Biochemist: The target is a CYTH domain-containing protein from the Patescibacteria group: MKLHFKGQYQSNPRMLMRRCSYAEIRTREVSYARRLGGLEYPRFHAYVELTDDGFTVNLHLDQKRPSYGTHTAHSGEYEGELVESEGRRIKTVIEGMRLKK

The starting nanobody, numbered sequentially rather than by an antibody scheme, is: QVQLQESGGGVVGPGGSLRLACAFSGRVTSSYDMAWFRQTPGEERDFVAAIFWSGGSVSYGDFVEGRFTITRDNAKNTVNLQMNFLKPEDTADYYCAAYDPDSEYDGDLYWGQGTQVTVSS

All structures and binding effects here are computed, not measured.

The first candidate has leucine in place of Tyr99 and lysine in place of Asp108, both in CDR3. How does it fare?

Structural biologist: It comes out level with the start in the prediction, so neither substitution stays. Tyr99 rests against the target's Lys91, whereas leucine only grazes Thr92. Lysine gives up Asp108's faint touch on the target's Arg98.

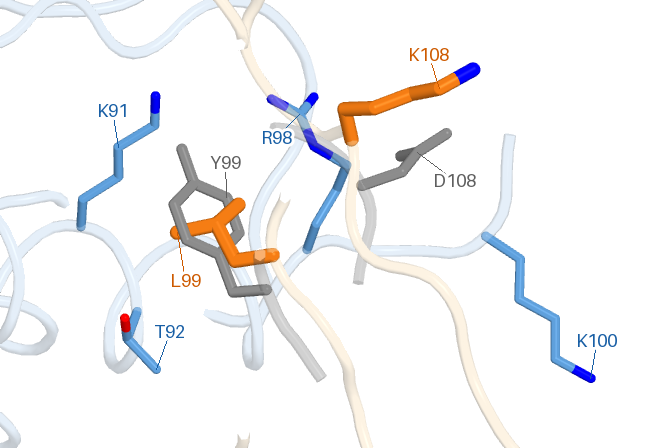
Leucine at 99 and lysine at 108 near Lys91, Thr92 and Arg98, with old side chains gray, new ones orange and target residues blue. These views use one predicted model apiece and draw its polar contacts as dashes; the text counts only contacts that most of the models share.

Biochemist: What about glutamate in place of Ser59, in CDR2, and valine in place of Asp106, in CDR3?

Structural biologist: That comes out behind in the prediction. Ser59 lies against the target's Arg89, and Asp106 brushes its Glu95 and Arg98. The candidate has no reliable placement, so contacts cannot explain the loss.

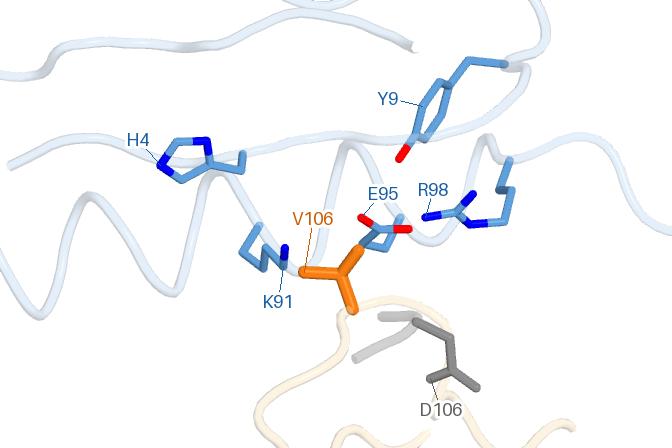
Valine at 106, overlaid on the earlier pose, with the target's Lys91, Glu95 and Arg98.

Biochemist: And leucine in place of Asp33 and lysine in place of Ala35, in CDR1, with isoleucine in place of Ser59?

Structural biologist: Far behind in the prediction, again without a trustworthy pose. Asp33 and Ala35 both skim the target's Thr92. A long, charged lysine might crowd that spot, but any of the three could be responsible.

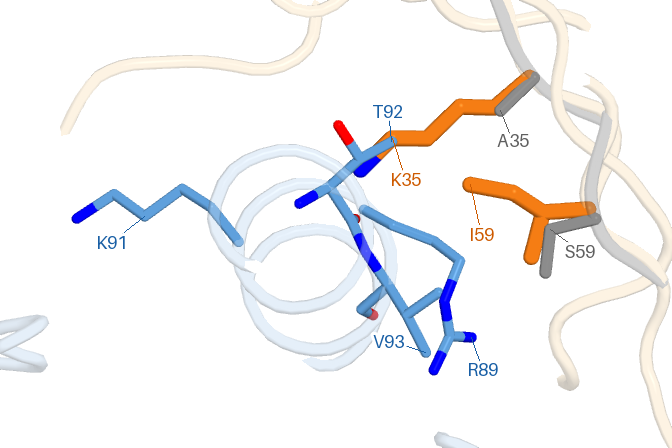
Isoleucine at 59 and lysine at 35, overlaid on the earlier pose, with the target's Arg89, Thr92 and Val93.

Biochemist: Valine in place of Leu109, in CDR3?

Structural biologist: It comes out ahead in the prediction and becomes the running best. Leucine leans on the target's Glu95 and Gly96, while valine just reaches Glu95. The binder's Tyr99 shifts from Lys91 to Thr92, hydrogen-bonding to its backbone. Perhaps the smaller neighbor lets the ring settle against that helix.

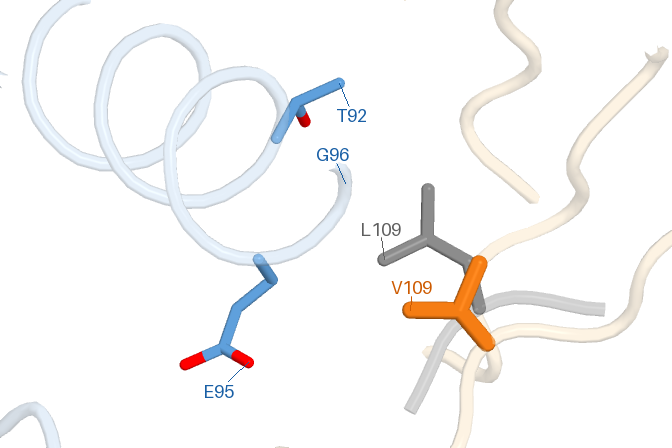
Valine at 109 with the target's Thr92, Glu95 and Gly96.

Biochemist: Leucine in place of Phe52 and arginine in place of Ser54, both in CDR2?

Structural biologist: The pair comes out ahead in the prediction, and both are kept. Position 52 trades the target's Arg89 and Thr92 for Ser85 and Arg88. Where serine made no lasting contact, arginine approaches the target's Glu84, a plausible charge match. The binder's Pro101 also gains a backbone hydrogen bond to Arg88.

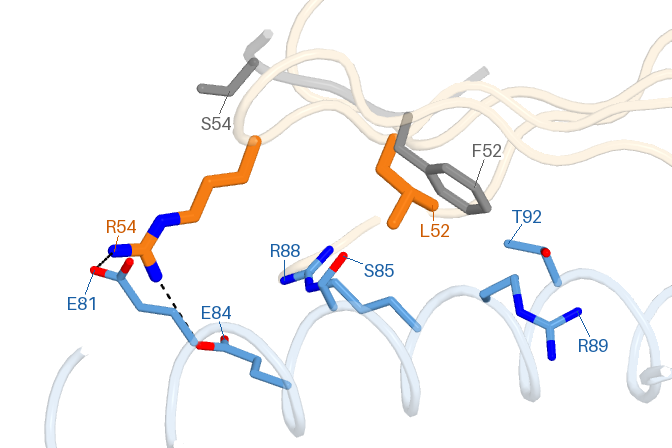
Leucine at 52 and arginine at 54 with the target's Glu84, Ser85, Arg88 and Arg89.

Biochemist: Asparagine in place of Gly107 and histidine in place of Val109?

Structural biologist: In the prediction, this falls behind the running best. Asparagine meets the target's Arg98 more fully than glycine does, but histidine hardly reaches Glu95. The binder's Tyr99 and Pro101 lose their hydrogen bonds, suggesting that CDR3 is disturbed.

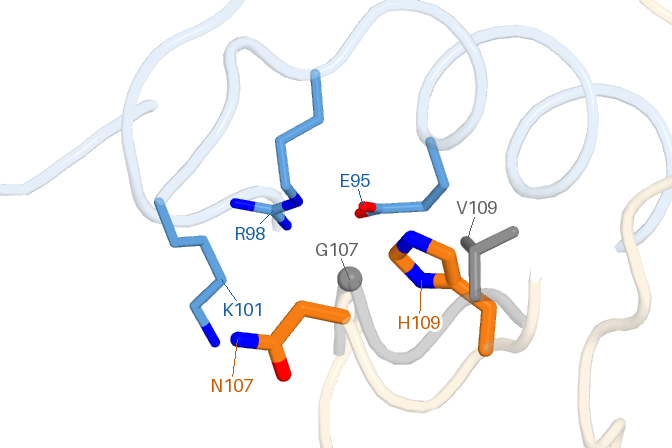
Asparagine at 107 and histidine at 109 with the target's Glu95 and Arg98.

Biochemist: Tyrosine in place of Ser59, phenylalanine in place of Tyr99 and threonine in place of Pro101?

Structural biologist: Together they come out ahead in the prediction and form the new running best. Tyr59 keeps the contact with the target's Arg89 and adds a hydrogen bond to Ser85. Phe99, lacking a hydroxyl, gives up the bond to Thr92 but lies across Thr92, Glu95 and Gly96. Thr101 loses proline's backbone bond to Arg88, while the binder's Asp106 gains a salt bridge with Arg98. This candidate cannot apportion the credit.

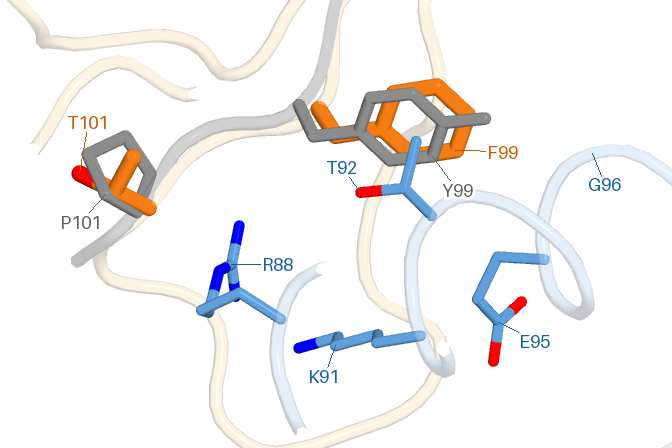
Phenylalanine at 99 and threonine at 101 with the target's Arg88, Thr92, Glu95 and Gly96.

Biochemist: Glutamate in place of Ser103 and arginine in place of Val109?

Structural biologist: This candidate comes out ahead in the prediction and takes over as the running best. Glu103 retains serine's backbone hydrogen bond to the target's Lys91. Arg109 lies along the target's Arg98, where close packing may offset the like charges. The binder's Thr101 now hydrogen-bonds to Arg88, and its framework Arg45 meets the target's Lys101.

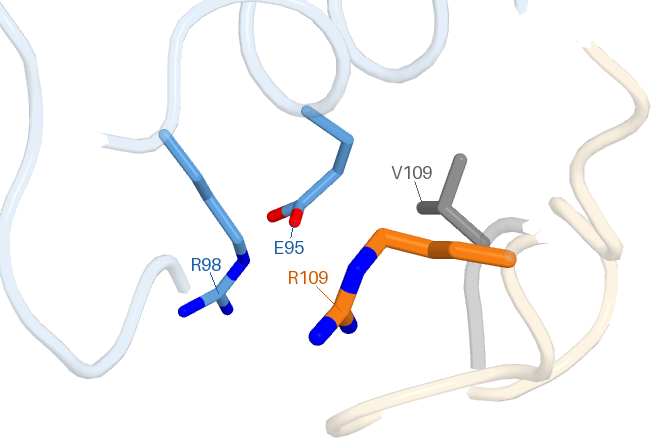
Arginine at 109 with the target's Glu95 and Arg98.

Biochemist: Glutamate in place of Thr101 and aspartate in place of Glu104?

Structural biologist: They come out behind in the prediction. Thr101 bonds to both Arg88 and Lys91 of the target, whereas glutamate holds only Arg88. The shorter Asp104 leaves the target's His4. The binder's Asp102 loses its salt bridge with Arg88, although Arg109 gains one with Glu95. Extra negative charge alone does not seem to satisfy this basic patch.

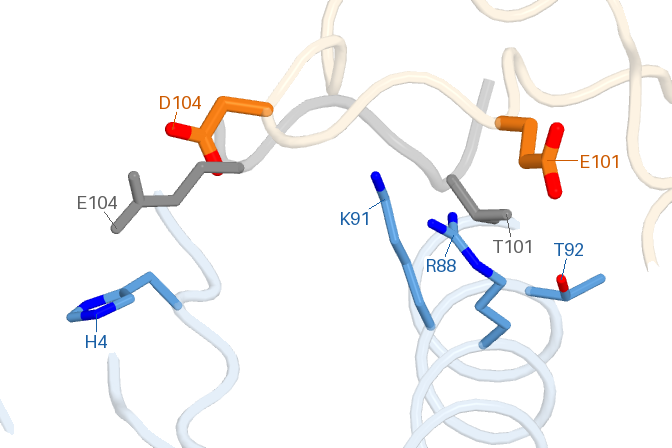
Glutamate at 101 and aspartate at 104 with the target's His4, Arg88 and Lys91.

Biochemist: Tyrosine in place of Phe99 and histidine in place of Arg109?

Structural biologist: The prediction puts that far behind. The ring leaves the target's Thr92, Glu95 and Gly96 for Lys91, and position 109 swaps Arg98 for Glu95. The binder's Thr101 loses its bond to Arg88.

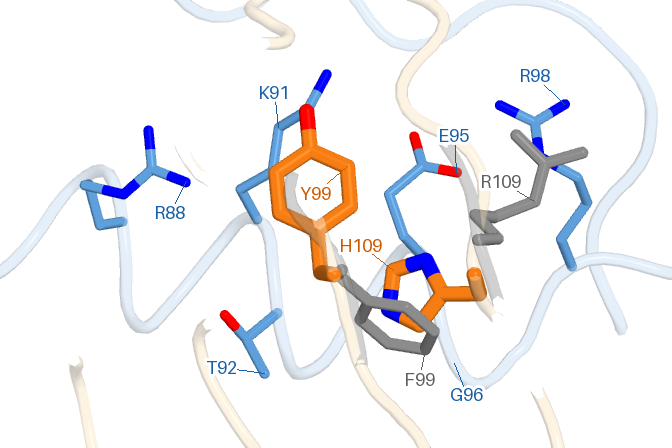
Tyrosine at 99 and histidine at 109 with the target's Lys91, Thr92, Glu95 and Arg98.

Biochemist: And tyrosine in place of Phe99 alone?

Structural biologist: It too comes out far behind in the prediction. Tyrosine still touches the target's Thr92 and Glu95, and hydrogen-bonds to the Gly96 backbone. Yet the binder's Thr101 lets go of Arg88, and its Arg45 of the target's Lys101. Accommodating one hydroxyl probably shifts the surrounding interface.

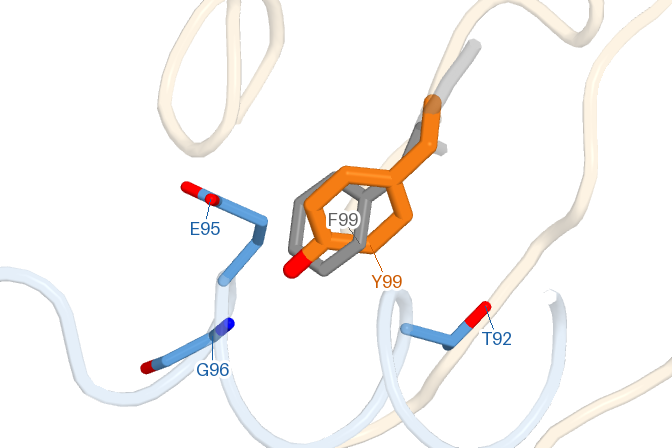
Tyrosine at 99 with the target's Thr92, Glu95 and Gly96.

Biochemist: Tyrosine in place of Phe99 with asparagine in place of Gly107?

Structural biologist: Again far behind in the prediction. Asparagine adds a hydrogen bond to the target's Arg98, and tyrosine bonds to the Gly96 backbone while losing Glu95. The same Thr101 and Arg45 contacts disappear from the binder, so Phe99 stays.

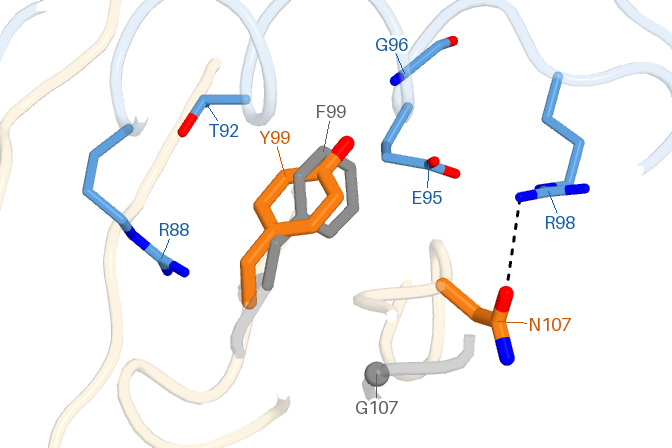
Tyrosine at 99 and asparagine at 107 with the target's Thr92, Gly96 and Arg98.

Biochemist: Serine in place of Tyr59 and isoleucine in place of Tyr105?

Structural biologist: The prediction has them level with the running best, which stands. Hydrogen bonds to the target's Ser85 and His4 vanish, but serine still touches Arg89 and isoleucine still covers His4 and Lys6. Packing may matter more here than either bond.

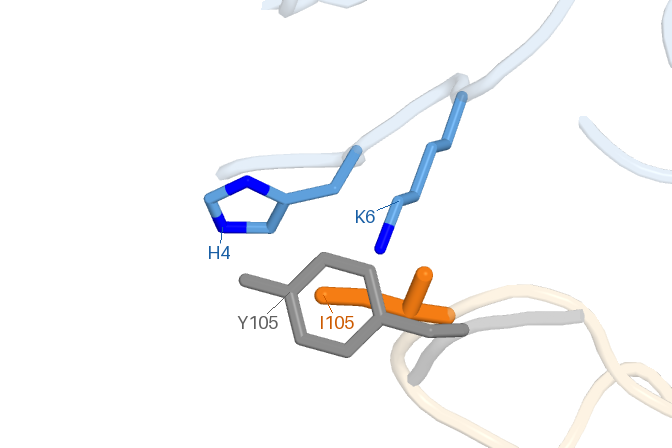
Isoleucine at 105 with the target's His4 and Lys6.

Biochemist: Glycine in place of Trp53, in CDR2?

Structural biologist: It comes out even in the prediction and is not adopted. Trp53 touches the target's Arg88 in the starting design but has no stable contact by now, and neither does glycine.

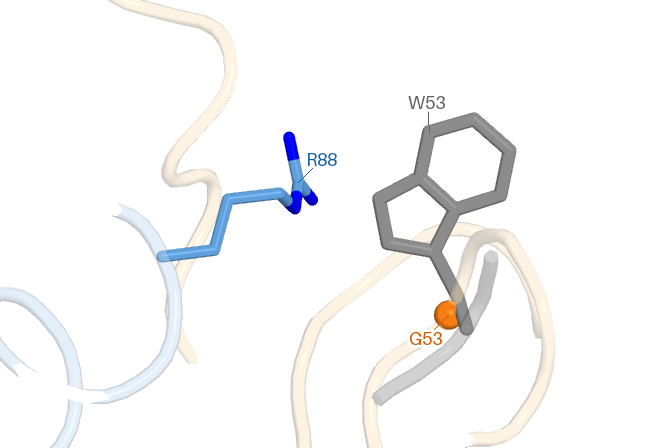
Glycine at 53 with the target's Arg88.

Biochemist: Threonine in place of Val58, also in CDR2?

Structural biologist: The prediction is essentially unchanged, and valine stays. Neither side chain engages the target.

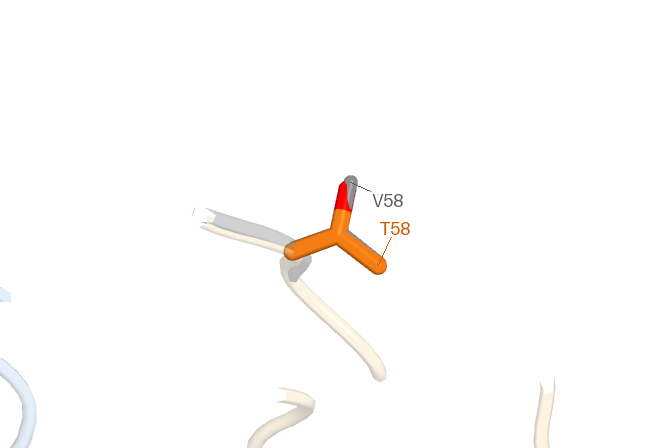
Threonine at 58, with no target residue close enough to draw.

Biochemist: Glycine in place of Trp53 with aspartate in place of Glu103?

Structural biologist: That ties in the prediction, leaving the running best as it is. Position 53 remains out of contact, and aspartate keeps the bond to the target's Lys91, as expected for one made through the backbone. The binder's Thr101 loses its own backbone bond to Lys91 at no apparent cost.

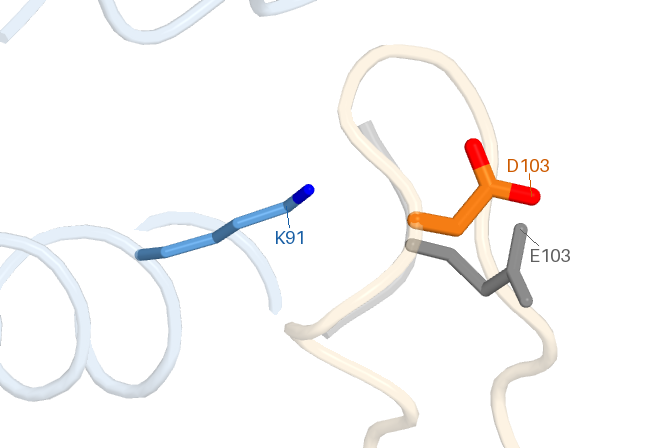
Aspartate at 103 with the target's Lys91.

Biochemist: Threonine in place of Ser57 and leucine in place of Tyr59?

Structural biologist: This comes out far behind in the prediction. Ser57 grazes the target's Ser85, and Tyr59 engages Ser85 and Arg89. No dependable pose emerges for the candidate, so the cause is unclear.

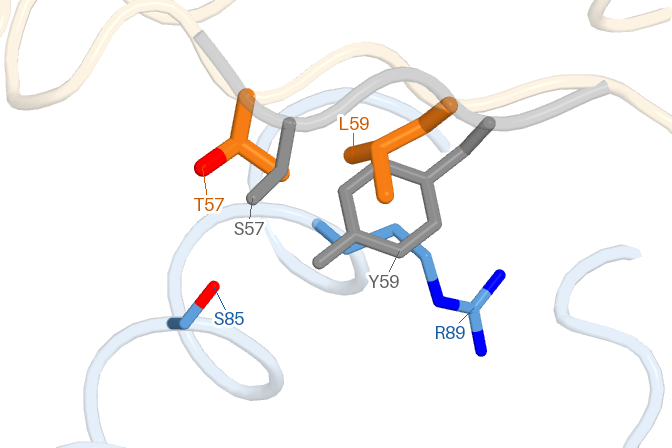
Threonine at 57 and leucine at 59, overlaid on the earlier pose, with the target's Ser85 and Arg89.

Biochemist: Which design is best overall?

Structural biologist: The one carrying Leu52, Arg54, Tyr59, Phe99, Thr101, Glu103 and Arg109. It comes out far ahead of the start in the prediction, with a confidently modelled interface: QVQLQESGGGVVGPGGSLRLACAFSGRVTSSYDMAWFRQTPGEERDFVAAILWRGGSVYYGDFVEGRFTITRDNAKNTVNLQMNFLKPEDTADYYCAAFDTDEEYDGDRYWGQGTQVTVSS

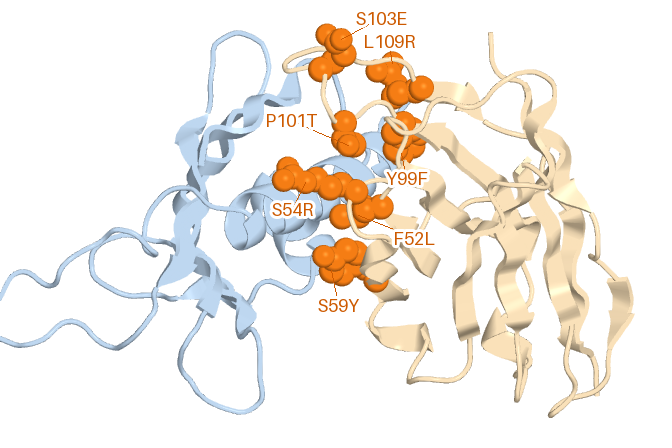
The whole final complex, target pale blue and binder pale orange, with side chains that differ from the start as orange spheres.

Biochemist: What does this target want from a binder?

Structural biologist: The predictions favor covering its helix from Glu84 to Gly96. The clearest preference is phenylalanine over tyrosine at binder position 99, against the target's Thr92, Glu95 and Gly96. Small, polar Thr101 and acidic Asp102 engage the target's Arg88, Arg54 pairs with its Glu84, and Arg109 lies along its Arg98. Binder position 59 accepts tyrosine or serine beside Arg89, and 105 accepts tyrosine or isoleucine over His4 and Lys6. Positions 53, 58 and 103 look tolerant.

The unvaried framework contributes too: Glu44 and Asp46 pair with the target's Arg19, Arg45 and Asp62 supply hydrogen bonds, and Phe37, Phe47 and Trp111 provide aromatic packing around the target's Val93 and Gly96.

Above all, the predictions argue against a hydroxyl on the ring at 99. Less certainly, since each comes with other substitutions, they disfavor histidine at 109, asparagine at 107, glutamate at 101, and glutamate, isoleucine or leucine at 59.